Client: A leucine flanked by two phenylalanines sits in a loop of my target, the clostridial cobalamin biosynthesis protein CbiX. I have an 89-residue minibinder aimed at that site.

The target sequence is MEKGLLIIAHGSRVEETKEVVEKVAEKIRVLGHYKDVKTAFMEFNDPAISTAIEYFVKEGIFEITAVPMFLFEGIHIREDIPQIFEKEKEKYPEDSVKIL

The starting binder is DKKEEEIQEAIDYLKEEFKDDEDDKKIAEKIVNIIQSFADNGLFEDEENRQKLAEKFHEVIKDEDDPESKAELKEAAMYIIILIIILYQ

Consultant: Every structure and outcome here is computed, not measured. That loop residue is the target's Leu71, between Phe70 and Phe72. The binder's third helix lies by the loop, and its fourth also reaches hydrophobic residues on the target's helix and strands. Each variant is compared with the parent, the best binder so far.

Client: What about p.Ala54Arg in the third helix with p.Leu83Glu in the fourth? Ala54 rests on the target's Leu71, and Leu83 grazes its Ile28 and Leu31.

Consultant: Predicted affinity falls sharply. Arg54 hydrogen-bonds to the target's Pro68 backbone, but the binder's Glu6 loses its bond to the target's His33. Either bulk at 54 or charge beside a hydrophobic patch could be responsible.

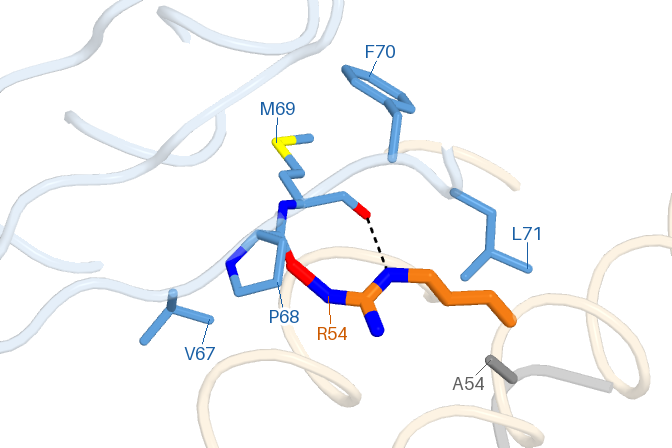
The mutation p.Ala54Arg beside the target's Pro68 and Leu71, with the old side chain gray, the new one orange and target residues blue. Each close-up shows one of several predicted models, with close polar atoms joined by dashes; the text follows the consensus of the predictions, so the two can differ.

Client: And p.His58Arg with p.Met78Gly? His58, in the third helix, touches the target's Phe72; Met78, in the fourth, lies against its Val24, Met69 and Phe72.

Consultant: The pair is predicted to boost binding and becomes the parent. Arg58 hydrogen-bonds to the target's Phe70 backbone and leans on its Leu71, while Gly78 makes only faint contact. The binder's Gln51 and Ala54 now reach Phe70, so removing methionine may let the helices settle differently, though neither mutation is isolated.

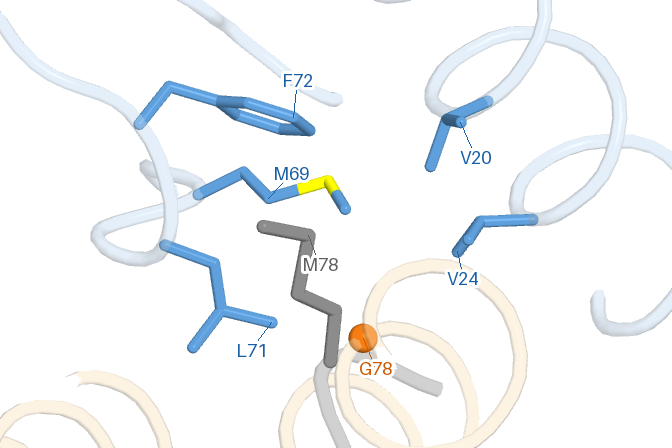
The mutation p.Met78Gly facing the target's Val24, Met69 and Phe72.

Client: How do p.Ile82Ala and p.Gln89His fare? Ile82, in the fourth helix, meets the target's Ile28 and Val67; terminal Gln89 brushes its Thr65.

Consultant: They bring a large predicted loss, and the binder can no longer be placed reliably. Alanine probably leaves a hole among the hydrophobic side chains, although histidine may contribute.

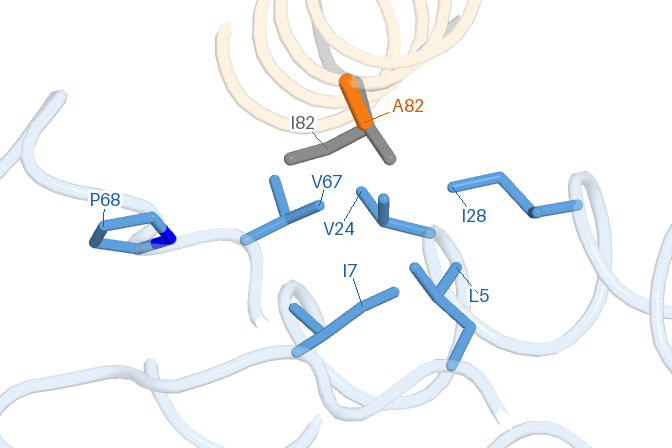
The mutation p.Ile82Ala near the target's Ile28 and Val67.

Client: Suppose p.Arg58Ser accompanies p.Leu83Glu, replacing the arginine on the target's loop and the leucine skimming its Ile28 and Leu31?

Consultant: That is predicted to diminish binding. Ser58 hydrogen-bonds to the target's Leu71 backbone, but the binder's Gln51 and Ala54 leave the target's Phe70. Serine may be too short to cover the loop, or Glu83 may be the problem.

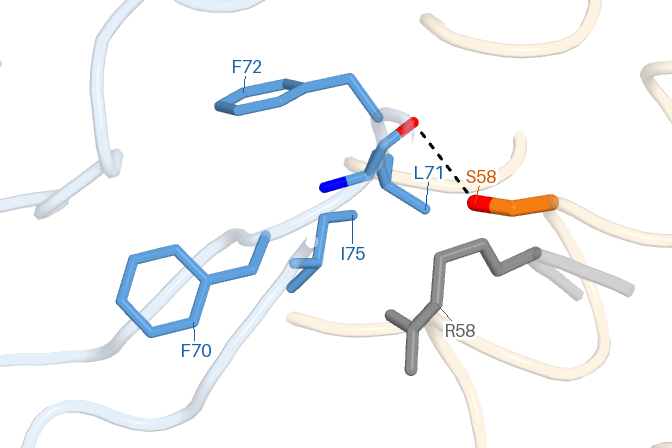
The mutation p.Arg58Ser beside the target's Phe70, Leu71 and Phe72.

Client: In the fourth helix, Ala71 barely reaches the target's Val20, while Ile86 sits against its Leu5, Ile28 and Tyr34. What do p.Ala71Leu and p.Ile86Leu do?

Consultant: Predicted affinity hardly moves, and the parent stays. The binder's new Leu71 contacts the target's Glu16 and Val20, while Leu86 keeps Leu5 and Tyr34 but loses Ile28. These effects may cancel.

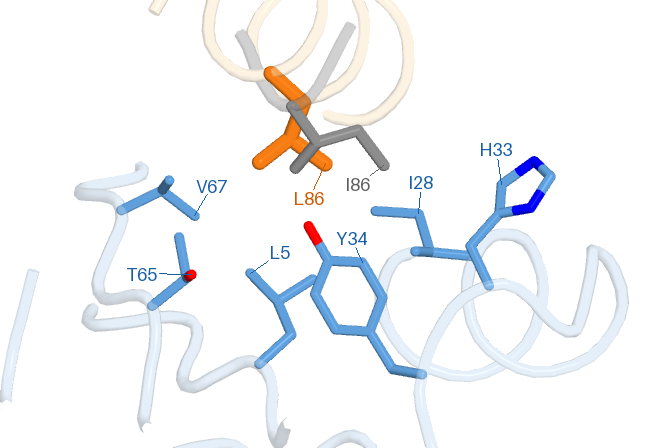
The mutation p.Ile86Leu among the target's Leu5, Ile28 and Tyr34.

Client: Neither Arg50 nor Lys56, in the third helix, has a lasting target contact. What happens with p.Arg50Gln and p.Lys56Glu?

Consultant: There is a predicted gain, and both are carried forward. Gln50 grazes the target's Phe70, Glu56 stays clear, and the binder's Glu47 now meets the target's Arg78. The contacts explain little, but less positive charge might ease the approach to that arginine.

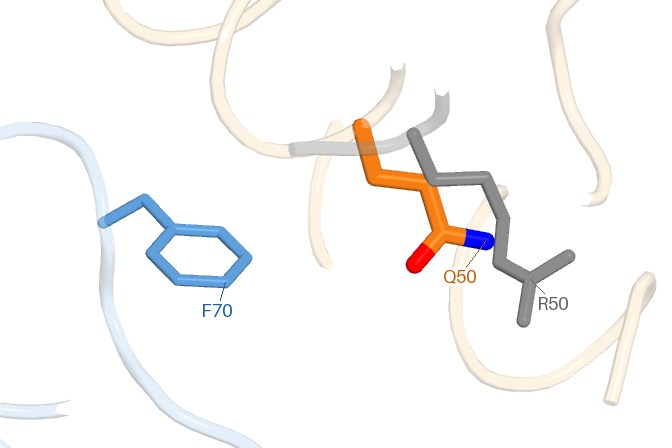
The mutation p.Arg50Gln near the target's Phe70.

Client: Consider p.Arg58His, p.Leu83Tyr and p.Ile86Val. Arg58 bonds to the backbone of the target's Phe70 and Leu71, Leu83 skims its Ile28 and Leu31, and Ile86 touches its Leu5, Ile28 and Tyr34.

Consultant: This combination is predicted to be harmful. Tyr83 settles on the target's Leu31, but His58 makes no lasting contact and Val86 loses the target's Ile28. Shorter reach at 58 and 86 plausibly outweighs the new contact.

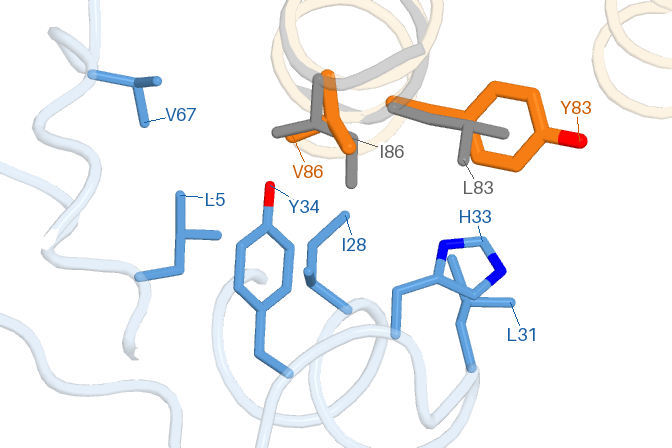
The mutations p.Ile86Val and p.Leu83Tyr near the target's Leu5, Ile28, Leu31 and Tyr34.

Client: What of p.Gln51Thr, p.Arg58Glu and p.Tyr79Asp? Gln51 touches the target's Phe70 and hydrogen-bonds to its Arg78, Arg58 holds the loop backbone, and Tyr79, in the fourth helix, covers the target's Lys27, Ile28 and Leu31.

Consultant: Predicted affinity falls steeply, with no dependable binding arrangement. Glutamate cannot donate arginine's hydrogen bonds, threonine has less reach, and aspartate puts charge against a hydrophobic surface. Any of these could matter.

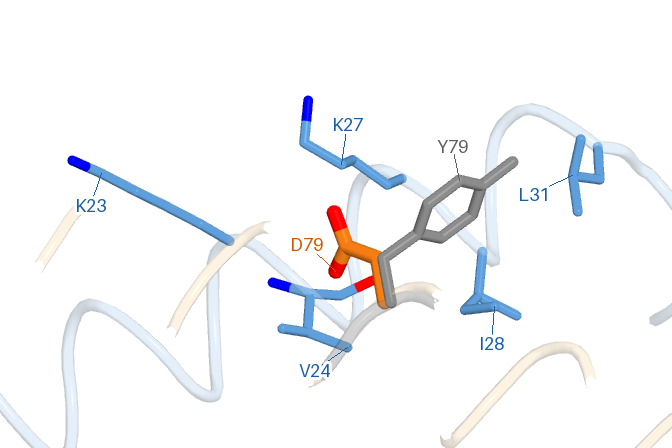
The mutation p.Tyr79Asp, laid onto the parent's pose, by the target's Lys27, Ile28 and Leu31.

Client: And p.Asp63Glu with p.Ile81Leu? Asp63, in the third helix, makes no regular target contact, and Ile81, in the fourth, rests on the target's Leu71.

Consultant: They are predicted to be harmless, though no help, so the parent stands. Glu63 remains uninvolved and Leu81 lightly touches the target's Phe70 and Leu71. Both swaps preserve the chemistry, which probably explains the tolerance.

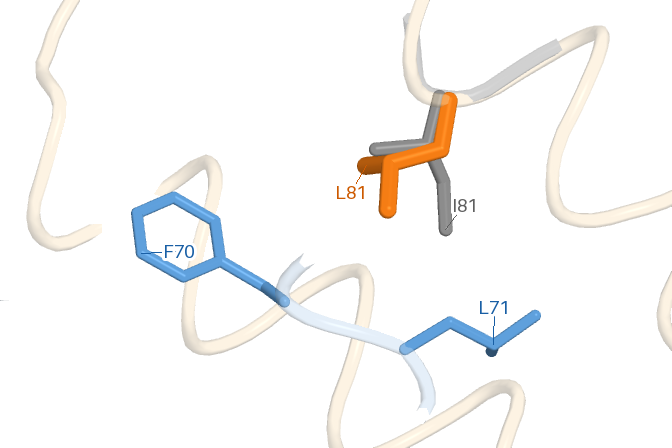
The mutation p.Ile81Leu beside the target's Phe70 and Leu71.

Client: Glu47, in the third helix, lies against the target's Arg78, and Tyr79 against its Lys27, Ile28 and Leu31. How about p.Glu47Phe and p.Tyr79Phe?

Consultant: Predicted binding is essentially level, and neither is kept. Phe79 retains the same partners, suggesting that the hydroxyl is dispensable. Phe47 adds the target's Pro68 and Phe70 without evident benefit.

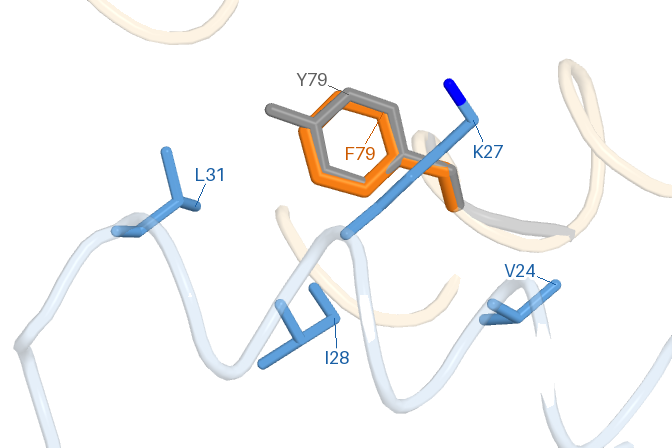
The mutation p.Tyr79Phe facing the target's Lys27, Ile28 and Leu31.

Client: What if p.Glu47Phe joins p.Leu83Phe and p.Ile86Thr? Glu47 touches the target's Arg78, Leu83 grazes its Ile28 and Leu31, and Ile86 meets its Leu5, Ile28 and Tyr34.

Consultant: The predicted loss is large. Phe47 contacts the target's Phe70 and Arg78, and Phe83 its Leu31, but Thr86 keeps only Leu5. Since Phe47 appears tolerated in the previous variant, suspicion falls on polar threonine in a hydrophobic pocket, or on bulk at 83.

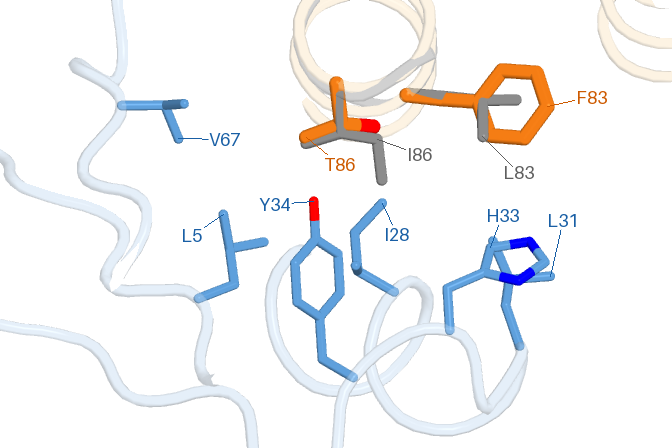
The mutations p.Ile86Thr and p.Leu83Phe near the target's Leu5, Ile28, Leu31 and Tyr34.

Client: What about p.Glu75Asn and p.Tyr79Asn in the fourth helix? Glu75 touches the target's Lys23 and forms a salt bridge with its Lys27, which Tyr79 covers along with Ile28 and Leu31.

Consultant: They are predicted to diminish binding greatly, leaving the binder's position uncertain. Asparagine offers neither a negative charge nor a broad ring, so the grip on the target's helix probably suffers.

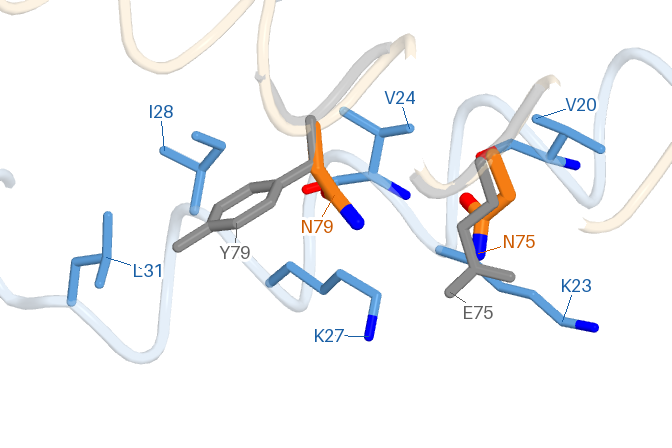
The mutations p.Tyr79Asn and p.Glu75Asn, laid onto the parent's pose, along the target's Lys23, Lys27, Ile28 and Leu31.

Client: Take p.Tyr13Gln, p.Pro67Met and p.Ile82Trp. Tyr13, in the first helix, hydrogen-bonds to the target's Lys27. In the fourth, Pro67 brushes its Glu16, and Ile82 nestles among its Ile7, Val24, Ile28, Val67 and Met69.

Consultant: Here predicted affinity falls a long way, and no trustworthy complex emerges. Tryptophan is probably too large for that pocket, though the other mutations cannot be cleared.

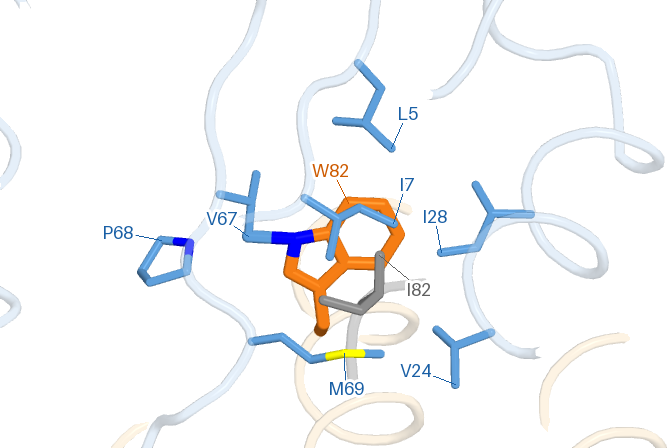
The mutation p.Ile82Trp among the target's Ile7, Val24, Ile28, Val67 and Met69.

Client: And p.Ala54Gly, p.Ala71Gln and p.Lys74Leu? Ala54 touches the target's Phe70. In the fourth helix, Ala71 meets its Glu16, and Lys74 its Leu71 and Phe72.

Consultant: Together they are predicted to be helpful, giving a new parent. Leu74 keeps both partners and adds the target's Val20. Gln71 also reaches Val20 and hydrogen-bonds to the target's Glu19, while Gly54 only skims the loop. Leucine likely suits this hydrophobic patch better than charged lysine, but the credit cannot be divided.

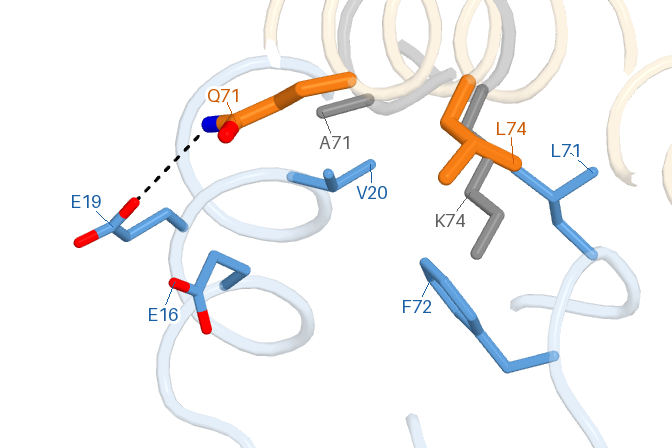
The mutations p.Lys74Leu and p.Ala71Gln by the target's Glu19, Val20, Leu71 and Phe72.

Client: How do p.Gln36Lys, p.Tyr79Phe and p.Ile81Leu compare? Gln36, in the second helix, has no lasting target contact. Tyr79 covers the target's Lys27, Ile28 and Leu31, and Ile81 its Leu71.

Consultant: No clear change in binding is predicted, so the parent remains. Lys36 stays away, Phe79 keeps its partners, and Leu81 contacts the target's Phe70 and Leu71. Similar hydrophobic side chains again seem interchangeable at 79 and 81.

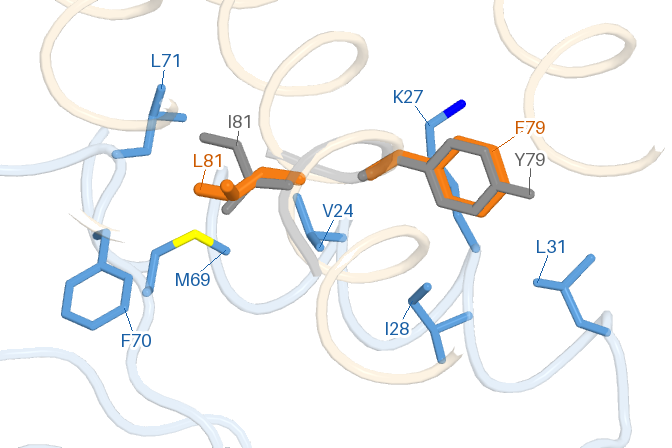
The mutations p.Tyr79Phe and p.Ile81Leu near the target's Lys27, Ile28, Leu31, Phe70 and Leu71.

Client: What about p.Asn41Lys and p.Gln51Glu? Asn41, in the second helix, is off the interface, while Gln51 touches the target's Phe70 and hydrogen-bonds to its Arg78.

Consultant: Predicted affinity holds steady, and neither is adopted. Lys41 stays uninvolved, and Glu51 keeps the target's Phe70 while forming a salt bridge with its Arg78. The cost of shedding water may offset the added attraction.

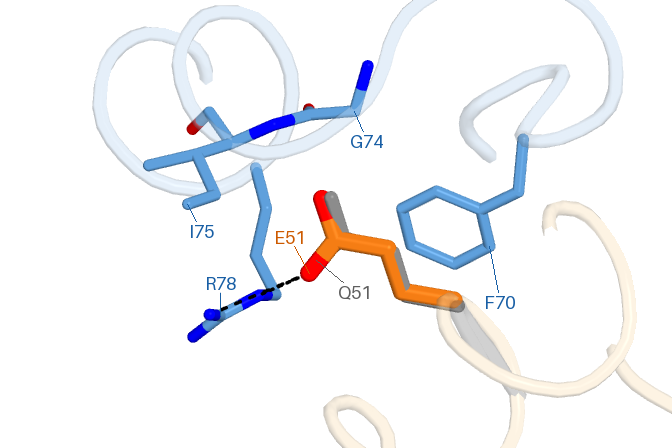
The mutation p.Gln51Glu beside the target's Phe70 and Arg78.

Client: Which design is best overall?

Consultant: The one carrying p.Arg50Gln, p.Ala54Gly, p.Lys56Glu, p.His58Arg, p.Ala71Gln, p.Lys74Leu and p.Met78Gly. It shows a large predicted gain over the start, with a confidently modelled interface.

Its sequence is DKKEEEIQEAIDYLKEEFKDDEDDKKIAEKIVNIIQSFADNGLFEDEENQQKLGEEFREVIKDEDDPESKQELLEAAGYIIILIIILYQ

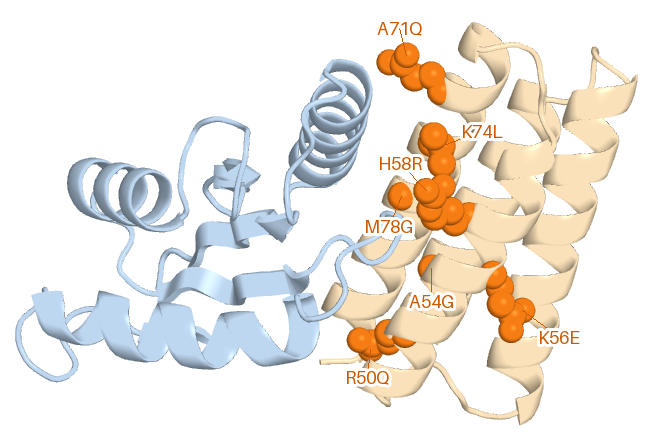
The whole final complex, with the target pale blue, the binder pale orange and side chains that differ from the start as orange spheres.

Client: So what does this target want from a binder?

Consultant: The predictions favor a hydrophobic face on the binder's fourth helix: isoleucine at 82 in the pocket around the target's Ile28 and Val67, isoleucine or leucine at 86 by its Leu5 and Tyr34, and an aromatic ring at 79 over its Lys27, Ile28 and Leu31. Leucine at 74 and isoleucine or leucine at 81 suit the target's Leu71.

Around that core, they favor arginine at 58 along the loop, little bulk at 54 and 78, glutamine or glutamate at 51 facing the target's Arg78, glutamine at 71 by its Glu19, and glutamate at 75 near its lysines.

They disfavor much smaller or larger residues at 82, small polar ones at 79 or 86, and replacing Arg58 or Leu83. Because the mutations always come in groups, each preference is an inference.